# Designing a minibinder for a tick Integrator subunit

The target is an Integrator complex subunit 8-like protein from hard ticks (Ixodidae), or possibly one domain of it. Its largely helical binding site mixes aromatic, polar and charged side chains.

Target sequence: MAELCCTLLLNLSEWDIFSEIENKQRASVGVFELSKALAAVCKDVSMNKLTRSIAQELWDLLLSMLVTPGTPQNKKASIMAGKDGGQRDATATPTLSRHTFHSFLQQLKDNMALTILLSCLAKMYNILRDDSGSEVCLEYPQLWPAAISSPSNYCRATAMDVFHATLQHCLATNNSHAGWVKVLADFCYAQGHHSAALKHYLAALLMSTDYFTQPPPRSLADDLMYKKMSHCCSKLQCHTQAALFCQLMEEPDYNAAFKALNERQCQDSCDSLYEHVFDITLLEFLVNLHTRRGELESRQKALQCIGLLELNASNNEEIQREAANVRRGDFLRVMARQYL

Starting minibinder: SVEELEREFNQEFNEFRREIRRSWTSDDDFDVDALERKADRLKERFRRIMREYERRGGGFGDDEKEELREFMERMEKKFKNLRIMFEFMRKLD

Predicted structure:
Amino acid sequence: MAELCCTLLLNLSEWDIFSEIENKQRASVGVFELSKALAAVCKDVSMNKLTRSIAQELWDLLLSMLVTPGTPQNKKASIMAGKDGGQRDATATPTLSRHTFHSFLQQLKDNMALTILLSCLAKMYNILRDDSGSEVCLEYPQLWPAAISSPSNYCRATAMDVFHATLQHCLATNNSHAGWVKVLADFCYAQGHHSAALKHYLAALLMSTDYFTQPPPRSLADDLMYKKMSHCCSKLQCHTQAALFCQLMEEPDYNAAFKALNERQCQDSCDSLYEHVFDITLLEFLVNLHTRRGELESRQKALQCIGLLELNASNNEEIQREAANVRRGDFLRVMARQYL
Amino acid sequence: SVEELEREFNQEFNEFRREIRRSWTSDDDFDVDALERKADRLKERFRRIMREYERRGGGFGDDEKEELREFMERMEKKFKNLRIMFEFMRKLD
Repeated sequence: MAELCCTLLLNLSEWDIFSEIENKQRASVGVFELSKALAAVCKDVSMNKLTRSIAQELWDLLLSMLVTPGTPQNKKASIMAGKDGGQRDATATPTLSRHTFHSFLQQLKDNMALTILLSCLAKMYNILRDDSGSEVCLEYPQLWPAAISSPSNYCRATAMDVFHATLQHCLATNNSHAGWVKVLADFCYAQGHHSAALKHYLAALLMSTDYFTQPPPRSLADDLMYKKMSHCCSKLQCHTQAALFCQLMEEPDYNAAFKALNERQCQDSCDSLYEHVFDITLLEFLVNLHTRRGELESRQKALQCIGLLELNASNNEEIQREAANVRRGDFLRVMARQYL
Repeated sequence: SVEELEREFNQEFNEFRREIRRSWTSDDDFDVDALERKADRLKERFRRIMREYERRGGGFGDDEKEELREFMERMEKKFKNLRIMFEFMRKLD
């Protein structure tokens, strides 16, 4: 009964009521303590405040769920459970059970609450997994600590499981949230599921651009996202596609792109290459590459593409920007047709 | 104006890129080091022009100073990308 009231209040965005309710349960972490800590962070964020000390309370509660069984902290909580409380009933030792968390999660629907919860668990997953090349993205990263003390005390598999379950619940409440679809893509990427990751990245781009009729928001589609998509294409032996993603980046990685274009054993069609190349640096590399390989017909095609781009450069900057957005959209539509 | 200066730079830079393409396509024994030295000379010439332009316009507003800084960044990026290409082309043999 009381647990349903807590999640109902969160789903109504009633952040302030939790500060008015006195918490008399101090022996273990329950739904009320979790709801109060989550509501406090949601209130701060709703007022455009990112207060580390308030976020720390939520962090500590969720982190307690990840503690490997048999740690000294679990023994201390057991010893204190039978006392009258008093000055020694501090909650520093109690753990949040996975059962309590899952029961809480299943009733939670509020978008801000889910965003904060997912962000916290994503940060824990990233830290405990300790693989900087494949971290999942998260909102409000300033809320969370950069590290976990004694990370060997925490179960990495549990962190992954509760993060993934939370993400699945978020997507079940709103499967059209582009940010959460991108988190799913990052998770697939971290698991080495490159085809699934690429599909979900393209779905997030589709959602955020209204079917590629407008440029994607930079907060969603950053260079790291395009580098991960490029890497996915390389893992699928689609090296031409991998190179072409550098054209979407603000700071293109031309060394990686040139390596990909130089790859001789490629699964994707060379004939489709020039329809979607609009970066003059890539085209000039191709002219040199085709010259060295004696591929004179391909060289002529690259020179023709350069000529068209140089002609378009005489247009005013507004027309040039519009043309570039059309080319980016056309490329992304082709990628979406193949992988979605 | 800064816009005119950048237009002149882009015109000369594009002419240099055409020279690179001609060297690549018409001479099997091209000299990447010579092309890189030409790139360095072009870059230094425009750095001097920009320093002199900034000095002569000693009463520039914040907007014009920002425009000049943004142009310098775009110019440096173009030469950085050329250097990456030259480096890679040396490794392809």

Every structure and binding outcome here is a computer prediction rather than a measurement. Each mutant is compared with the parent, the best design so far. Residues numbered up to 93 are the binder's, and higher numbers are the target's.

## 1. p.Arg17Ile and p.Arg18Tyr

What is the verdict on p.Arg17Ile with p.Arg18Tyr?

Result: Predicted to be detrimental.

In the parent's first helix, Arg17 forms a salt bridge with target Glu284 and a hydrogen bond with Thr281, while Arg18 pairs with Glu310. The mutant has no reliable placement on the target, plausibly because uncharged side chains cannot replace those bridges. The parent stays.

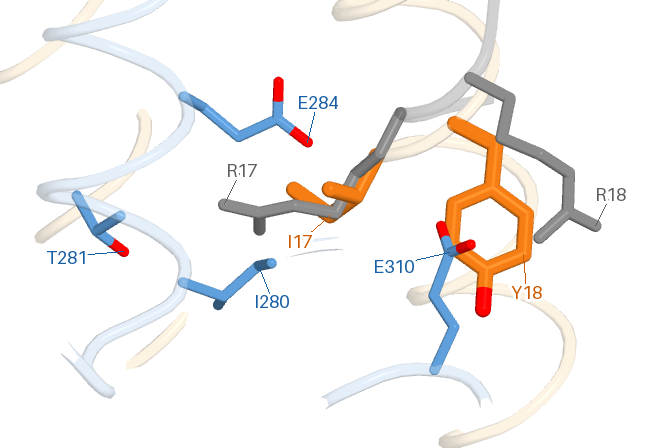
p.Arg17Ile and p.Arg18Tyr near Thr281, Glu284 and Glu310, with old side chains gray, new ones orange and target residues blue. Throughout, dashed lines are the polar contacts of just the one model drawn; the discussion ignores those that don't recur across predictions.

## 2. p.Phe88Met and p.Leu92Phe

Say we introduce p.Phe88Met and p.Leu92Phe. Gain, loss or no real change?

Result: No real change in predicted binding.

In the third helix, Met88 keeps phenylalanine's contacts with target Phe258 and Lys259 but loses Phe285. Phe92 trades Leu289 for Asn262 and Phe285, and adds a backbone hydrogen bond to Arg292. One hydrophobic side chain may be covering for the other. Neither mutation is kept.

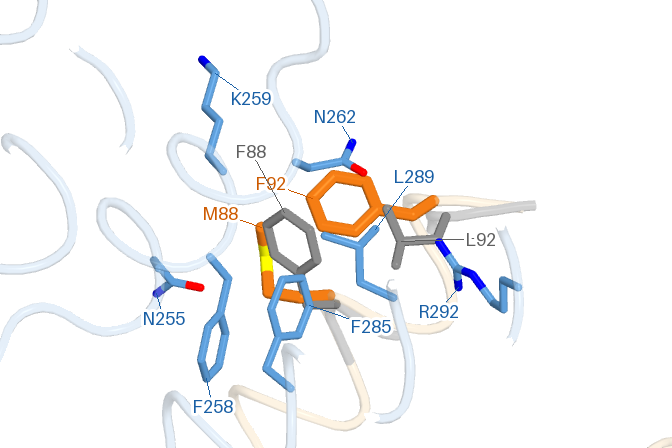
p.Phe88Met and p.Leu92Phe beside target Phe258, Asn262, Phe285 and Arg292.

## 3. p.Trp24Phe and p.Met85Trp

Will the target be bound less tightly after p.Trp24Phe and p.Met85Trp?

Result: Yes, the prediction is less tightly.

Trp24, in the first helix, rests against target Asn288, and Met85, in the third, against Phe258. The mutant's position is uncertain, so contacts cannot explain the loss. Bulky tryptophan might fit poorly where flexible methionine sits, but either mutation could be responsible. Both are dropped.

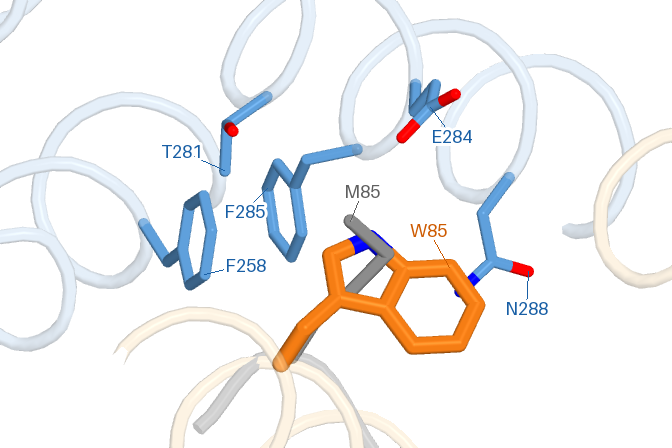
p.Met85Trp among target Phe258, Glu284 and Phe285.

## 4. p.Arg17Ser and p.Arg18Met

What do p.Arg17Ser and p.Arg18Met do to the strength of the complex?

Result: They are predicted to weaken it.

Serine is short and methionine nonpolar, and neither offers the charge that the arginines present to target Glu284 and Glu310. That may be why no convincing complex emerges. The parent stands.

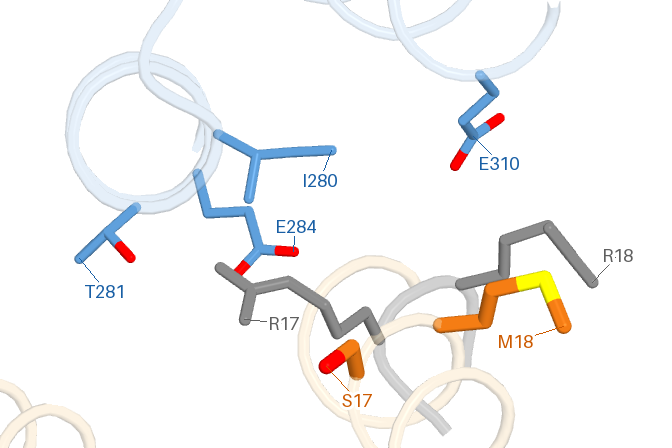
p.Arg17Ser and p.Arg18Met near target Thr281, Glu284 and Glu310.

## 5. p.Arg17Lys and p.Lys77Tyr

How do p.Arg17Lys and p.Lys77Tyr fare?

Result: Detrimental, according to the model.

Lys17 retains a positive charge for target Glu284 but lacks arginine's broad hydrogen-bonding group. In the third helix, Tyr77 cannot reproduce lysine's salt bridge to Glu251. Either loss could matter, and the modelled arrangement is too doubtful to say more. The parent is unchanged.

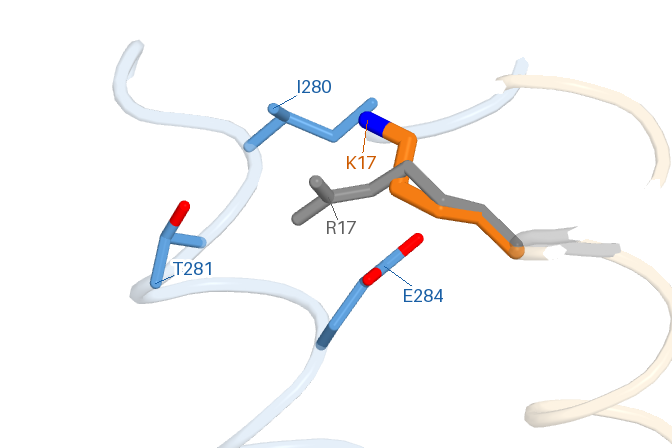
p.Arg17Lys overlaid on the parent's pose, near target Thr281 and Glu284.

## 6. p.Arg17Gln and p.Arg21Leu

Suppose we make p.Arg17Gln and p.Arg21Leu. Does binding rise, fall or hold steady?

Result: Predicted binding falls.

One helical turn from Arg17, the parent's Arg21 bridges target Glu284 and Glu310 while lying against Ile306. Neutralizing both arginines probably leaves this acidic patch poorly matched, although the mutant cannot be placed with confidence. It is set aside.

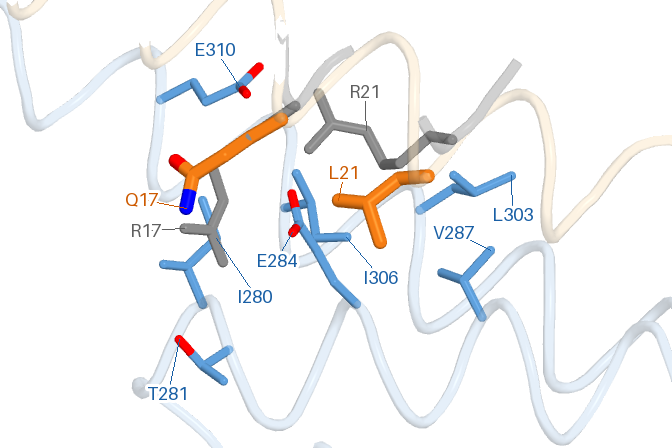
p.Arg17Gln and p.Arg21Leu overlaid on the parent's pose, near target Glu284, Ile306 and Glu310.

## 7. p.Trp24Phe and p.Asp93Asn

Do p.Trp24Phe and p.Asp93Asn loosen the binder's hold?

Result: No, the predicted hold is far tighter.

Phe24 keeps tryptophan's contact with target Asn288, adds packing against Glu284 and makes a backbone hydrogen bond to Thr291. At the binder's tail, Asn93 gives up the salt bridge to Arg292, and Met89 and Leu92 also let go of that residue. The smaller ring may seat the first helix better, though the two effects cannot be separated. This mutant becomes the parent.

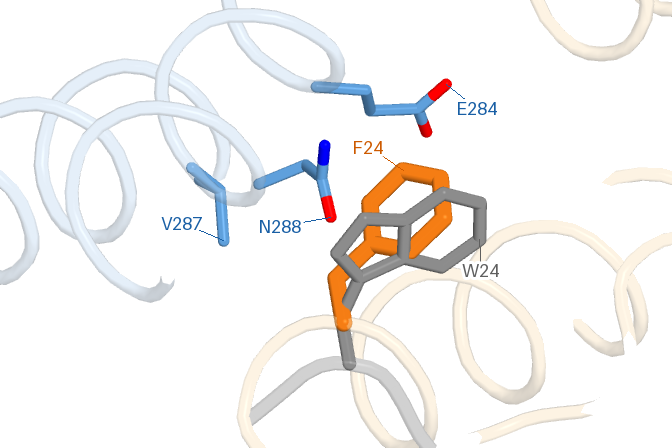
p.Trp24Phe beside target Glu284, Val287 and Asn288.

## 8. p.Leu82Tyr and p.Ile84Ala

How do p.Leu82Tyr and p.Ile84Ala affect the complex's strength?

Result: The modelled complex weakens.

In the third helix, Leu82 has no lasting target contact, whereas Tyr82 hydrogen-bonds to Glu284. Ala84 sheds most of isoleucine's packing against Tyr254, Asn255 and Phe258. Elsewhere, Arg17 exchanges Thr281 for Glu310, and Lys77 loses Glu251. With gains and losses mixed, the contacts give no clear cause. The parent stays.

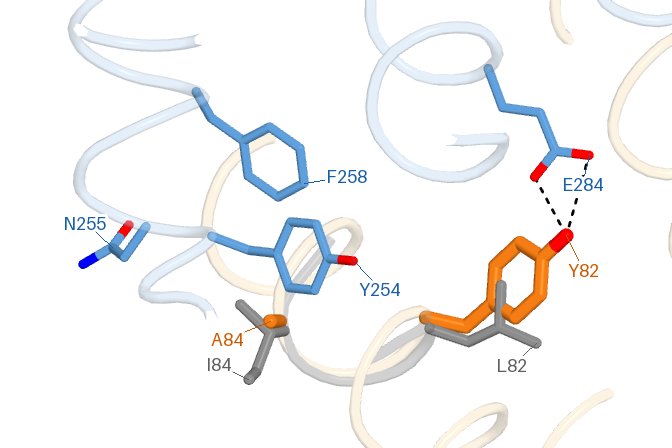
p.Leu82Tyr and p.Ile84Ala with target Tyr254, Asn255, Phe258 and Glu284.

## 9. p.Arg17Lys and p.Phe88Leu

What is the call on p.Arg17Lys with p.Phe88Leu?

Result: Predicted to be strongly detrimental.

The parent's Arg17 engages target Thr281 and Glu284, while Phe88 nestles against Phe258, Lys259 and Phe285. Altering the salt bridge's geometry and removing an aromatic ring may undermine both patches, but there is no trustworthy structure to check. Neither mutation is kept.

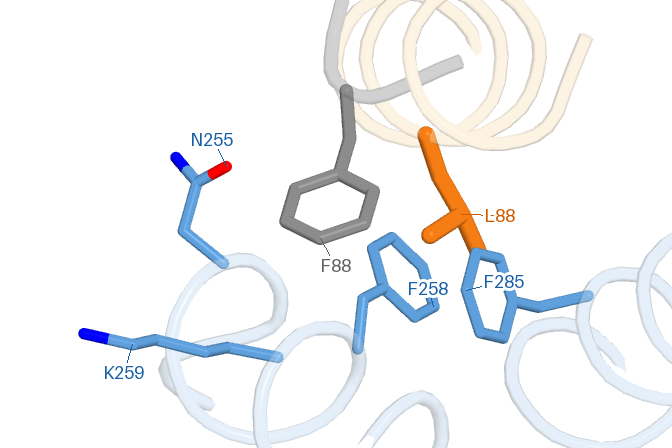
p.Phe88Leu overlaid on the parent's pose, near target Phe258, Lys259 and Phe285.

## 10. p.Ile84Ala and p.Phe88Tyr

Say we build in p.Ile84Ala and p.Phe88Tyr. Gain, loss or neither?

Result: A gain in predicted binding.

Ala84 only grazes target Tyr254 and Phe258, while Tyr88 preserves the ring's contacts with Phe258, Lys259 and Phe285. Lys80 takes over the Glu251 salt bridge from Lys77, Asn81 reaches Thr281, and Lys91 hydrogen-bonds to Asn255. The third helix may be settling differently. Ala84 also appears in mutant 8, so it does not guarantee a gain. Both mutations carry forward.

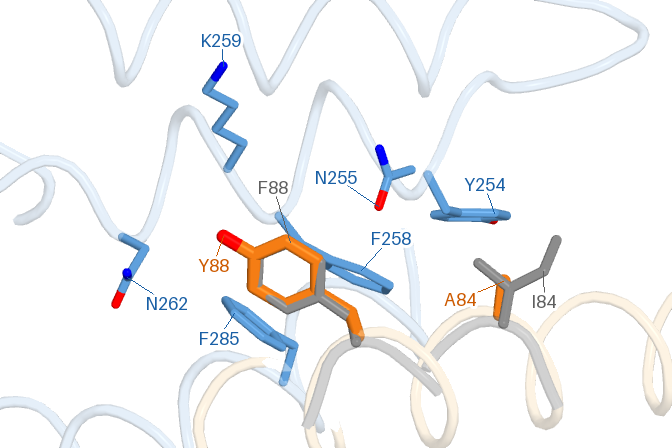
p.Ile84Ala and p.Phe88Tyr beside target Tyr254, Phe258, Lys259 and Phe285.

## 11. p.Arg74Lys and p.Leu92Asn

Is the target held less tightly with p.Arg74Lys and p.Leu92Asn?

Result: No, more tightly in the model.

In the third helix, Lys74 maintains arginine's salt bridge to target Glu317. Leu92 only brushes Asn262, and Asn92 has no steady partner, so a polar side chain may suit that spot. Elsewhere, Thr25 and Ser26 gain backbone hydrogen bonds to Arg299 and Arg292 respectively, Phe30 meets Asn288, and Lys91 loses Asn255. The distant gains may explain more than the local contacts do. This is the new parent.

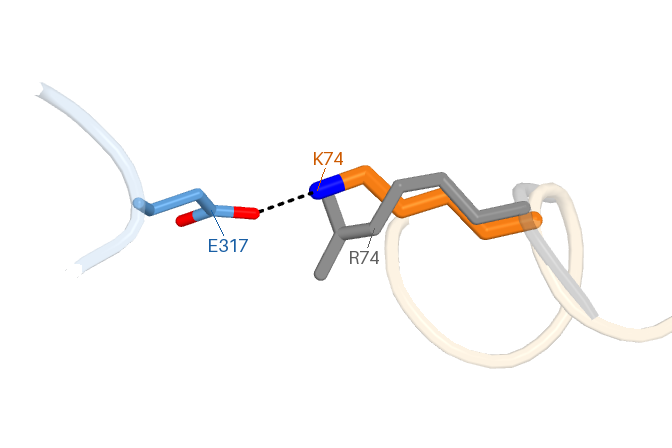
p.Arg74Lys next to target Glu317.

## 12. p.Phe24Tyr and p.Tyr88Phe

What happens to the complex with p.Phe24Tyr and p.Tyr88Phe?

Result: It is predicted to weaken greatly.

Tyr24 hydrogen-bonds to the backbone of target Glu284, but the backbone bonds from positions 24–26 to Thr291, Arg292 and Arg299 disappear. Phe88 still meets Phe258 and Phe285. Because earlier parents accommodate Phe88, the new hydroxyl at 24 is the likelier culprit, though it is not tested alone. The parent stands.

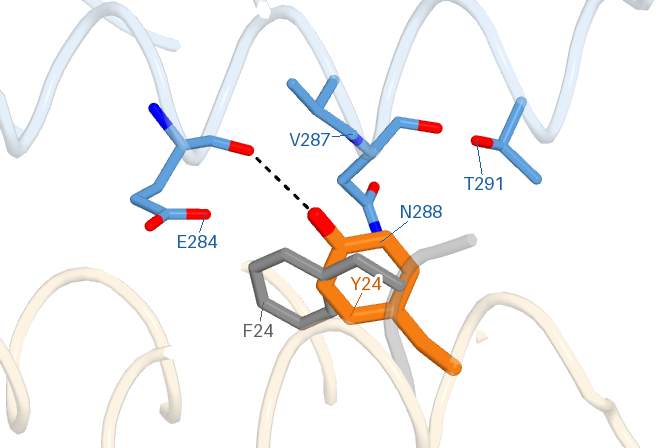
p.Phe24Tyr among target Glu284, Val287, Asn288 and Thr291.

## 13. p.Phe24Thr and p.Phe30Asp

What is the verdict on p.Phe24Thr plus p.Phe30Asp?

Result: Highly detrimental to computed binding.

Phe24 and the loop residue Phe30 both lean on target Asn288 in the parent. Small threonine and charged aspartate probably cannot replace those broad nonpolar surfaces, and the model finds no dependable fit. Both mutations are discarded.

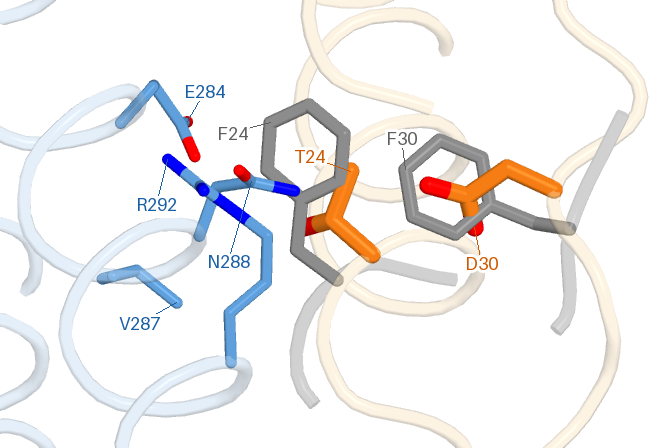
p.Phe24Thr and p.Phe30Asp near target Glu284, Asn288 and Arg292.

## 14. p.Asp28Glu and p.Lys77Arg

Suppose we add p.Asp28Glu and p.Lys77Arg. Is binding better, worse or similar?

Result: Predicted binding is about the same.

In the loop, Glu28 turns a glancing contact with target Arg292 into a backbone hydrogen bond. Arg77 loses lysine's hydrogen bond to the backbone of Glu250. Both swaps conserve charge, and their effects may cancel. The parent is retained.

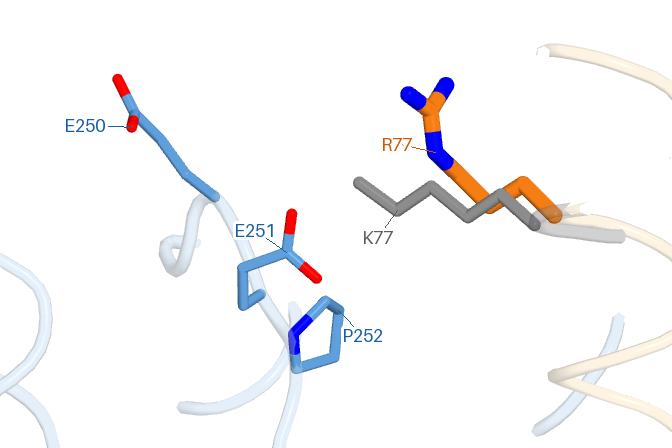
p.Lys77Arg near target Glu250, Glu251 and Pro252.

## What the target wants

The best design is mutant 11, predicted to bind far better than the start, with a confidently modelled interface. It carries p.Trp24Phe, p.Arg74Lys, p.Ile84Ala, p.Phe88Tyr, p.Leu92Asn and p.Asp93Asn.

Final sequence: SVEELEREFNQEFNEFRREIRRSFTSDDDFDVDALERKADRLKERFRRIMREYERRGGGFGDDEKEELREFMEKMEKKFKNLRAMFEYMRKNN

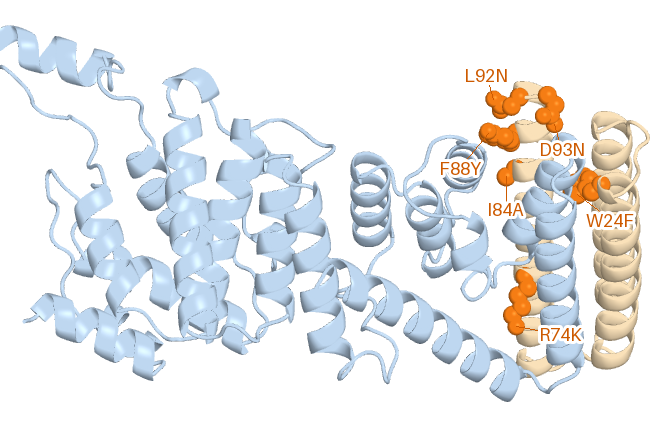
The final complex, with the target pale blue, the binder pale orange and mutated side chains as orange spheres.

Because mutations come in pairs, preferences at single positions are inferences. On the first helix, the predictions favor arginines at 17 and 21 facing the target's Glu284 and Glu310 patch. They also favor phenylalanine at 24 against Glu284 and Asn288, with the neighboring backbone able to hydrogen-bond to Thr291, Arg292 and Arg299, and Phe30 close by.

On the third helix, they favor Met85 and an aromatic ring at 88 against target Phe258 and Phe285, with Tyr88 plus a small Ala84 the best combination tried. Lysines at 74 and 80 complement Glu317 and Glu251, while positions 92 and 93 can be polar and uncharged.

The predictions argue against replacing Arg17, even with lysine, since every mutant that does so fares worse. Tyrosine at 24 or 82, tryptophan at 85, and small polar residues at 24 and 30 also look best avoided.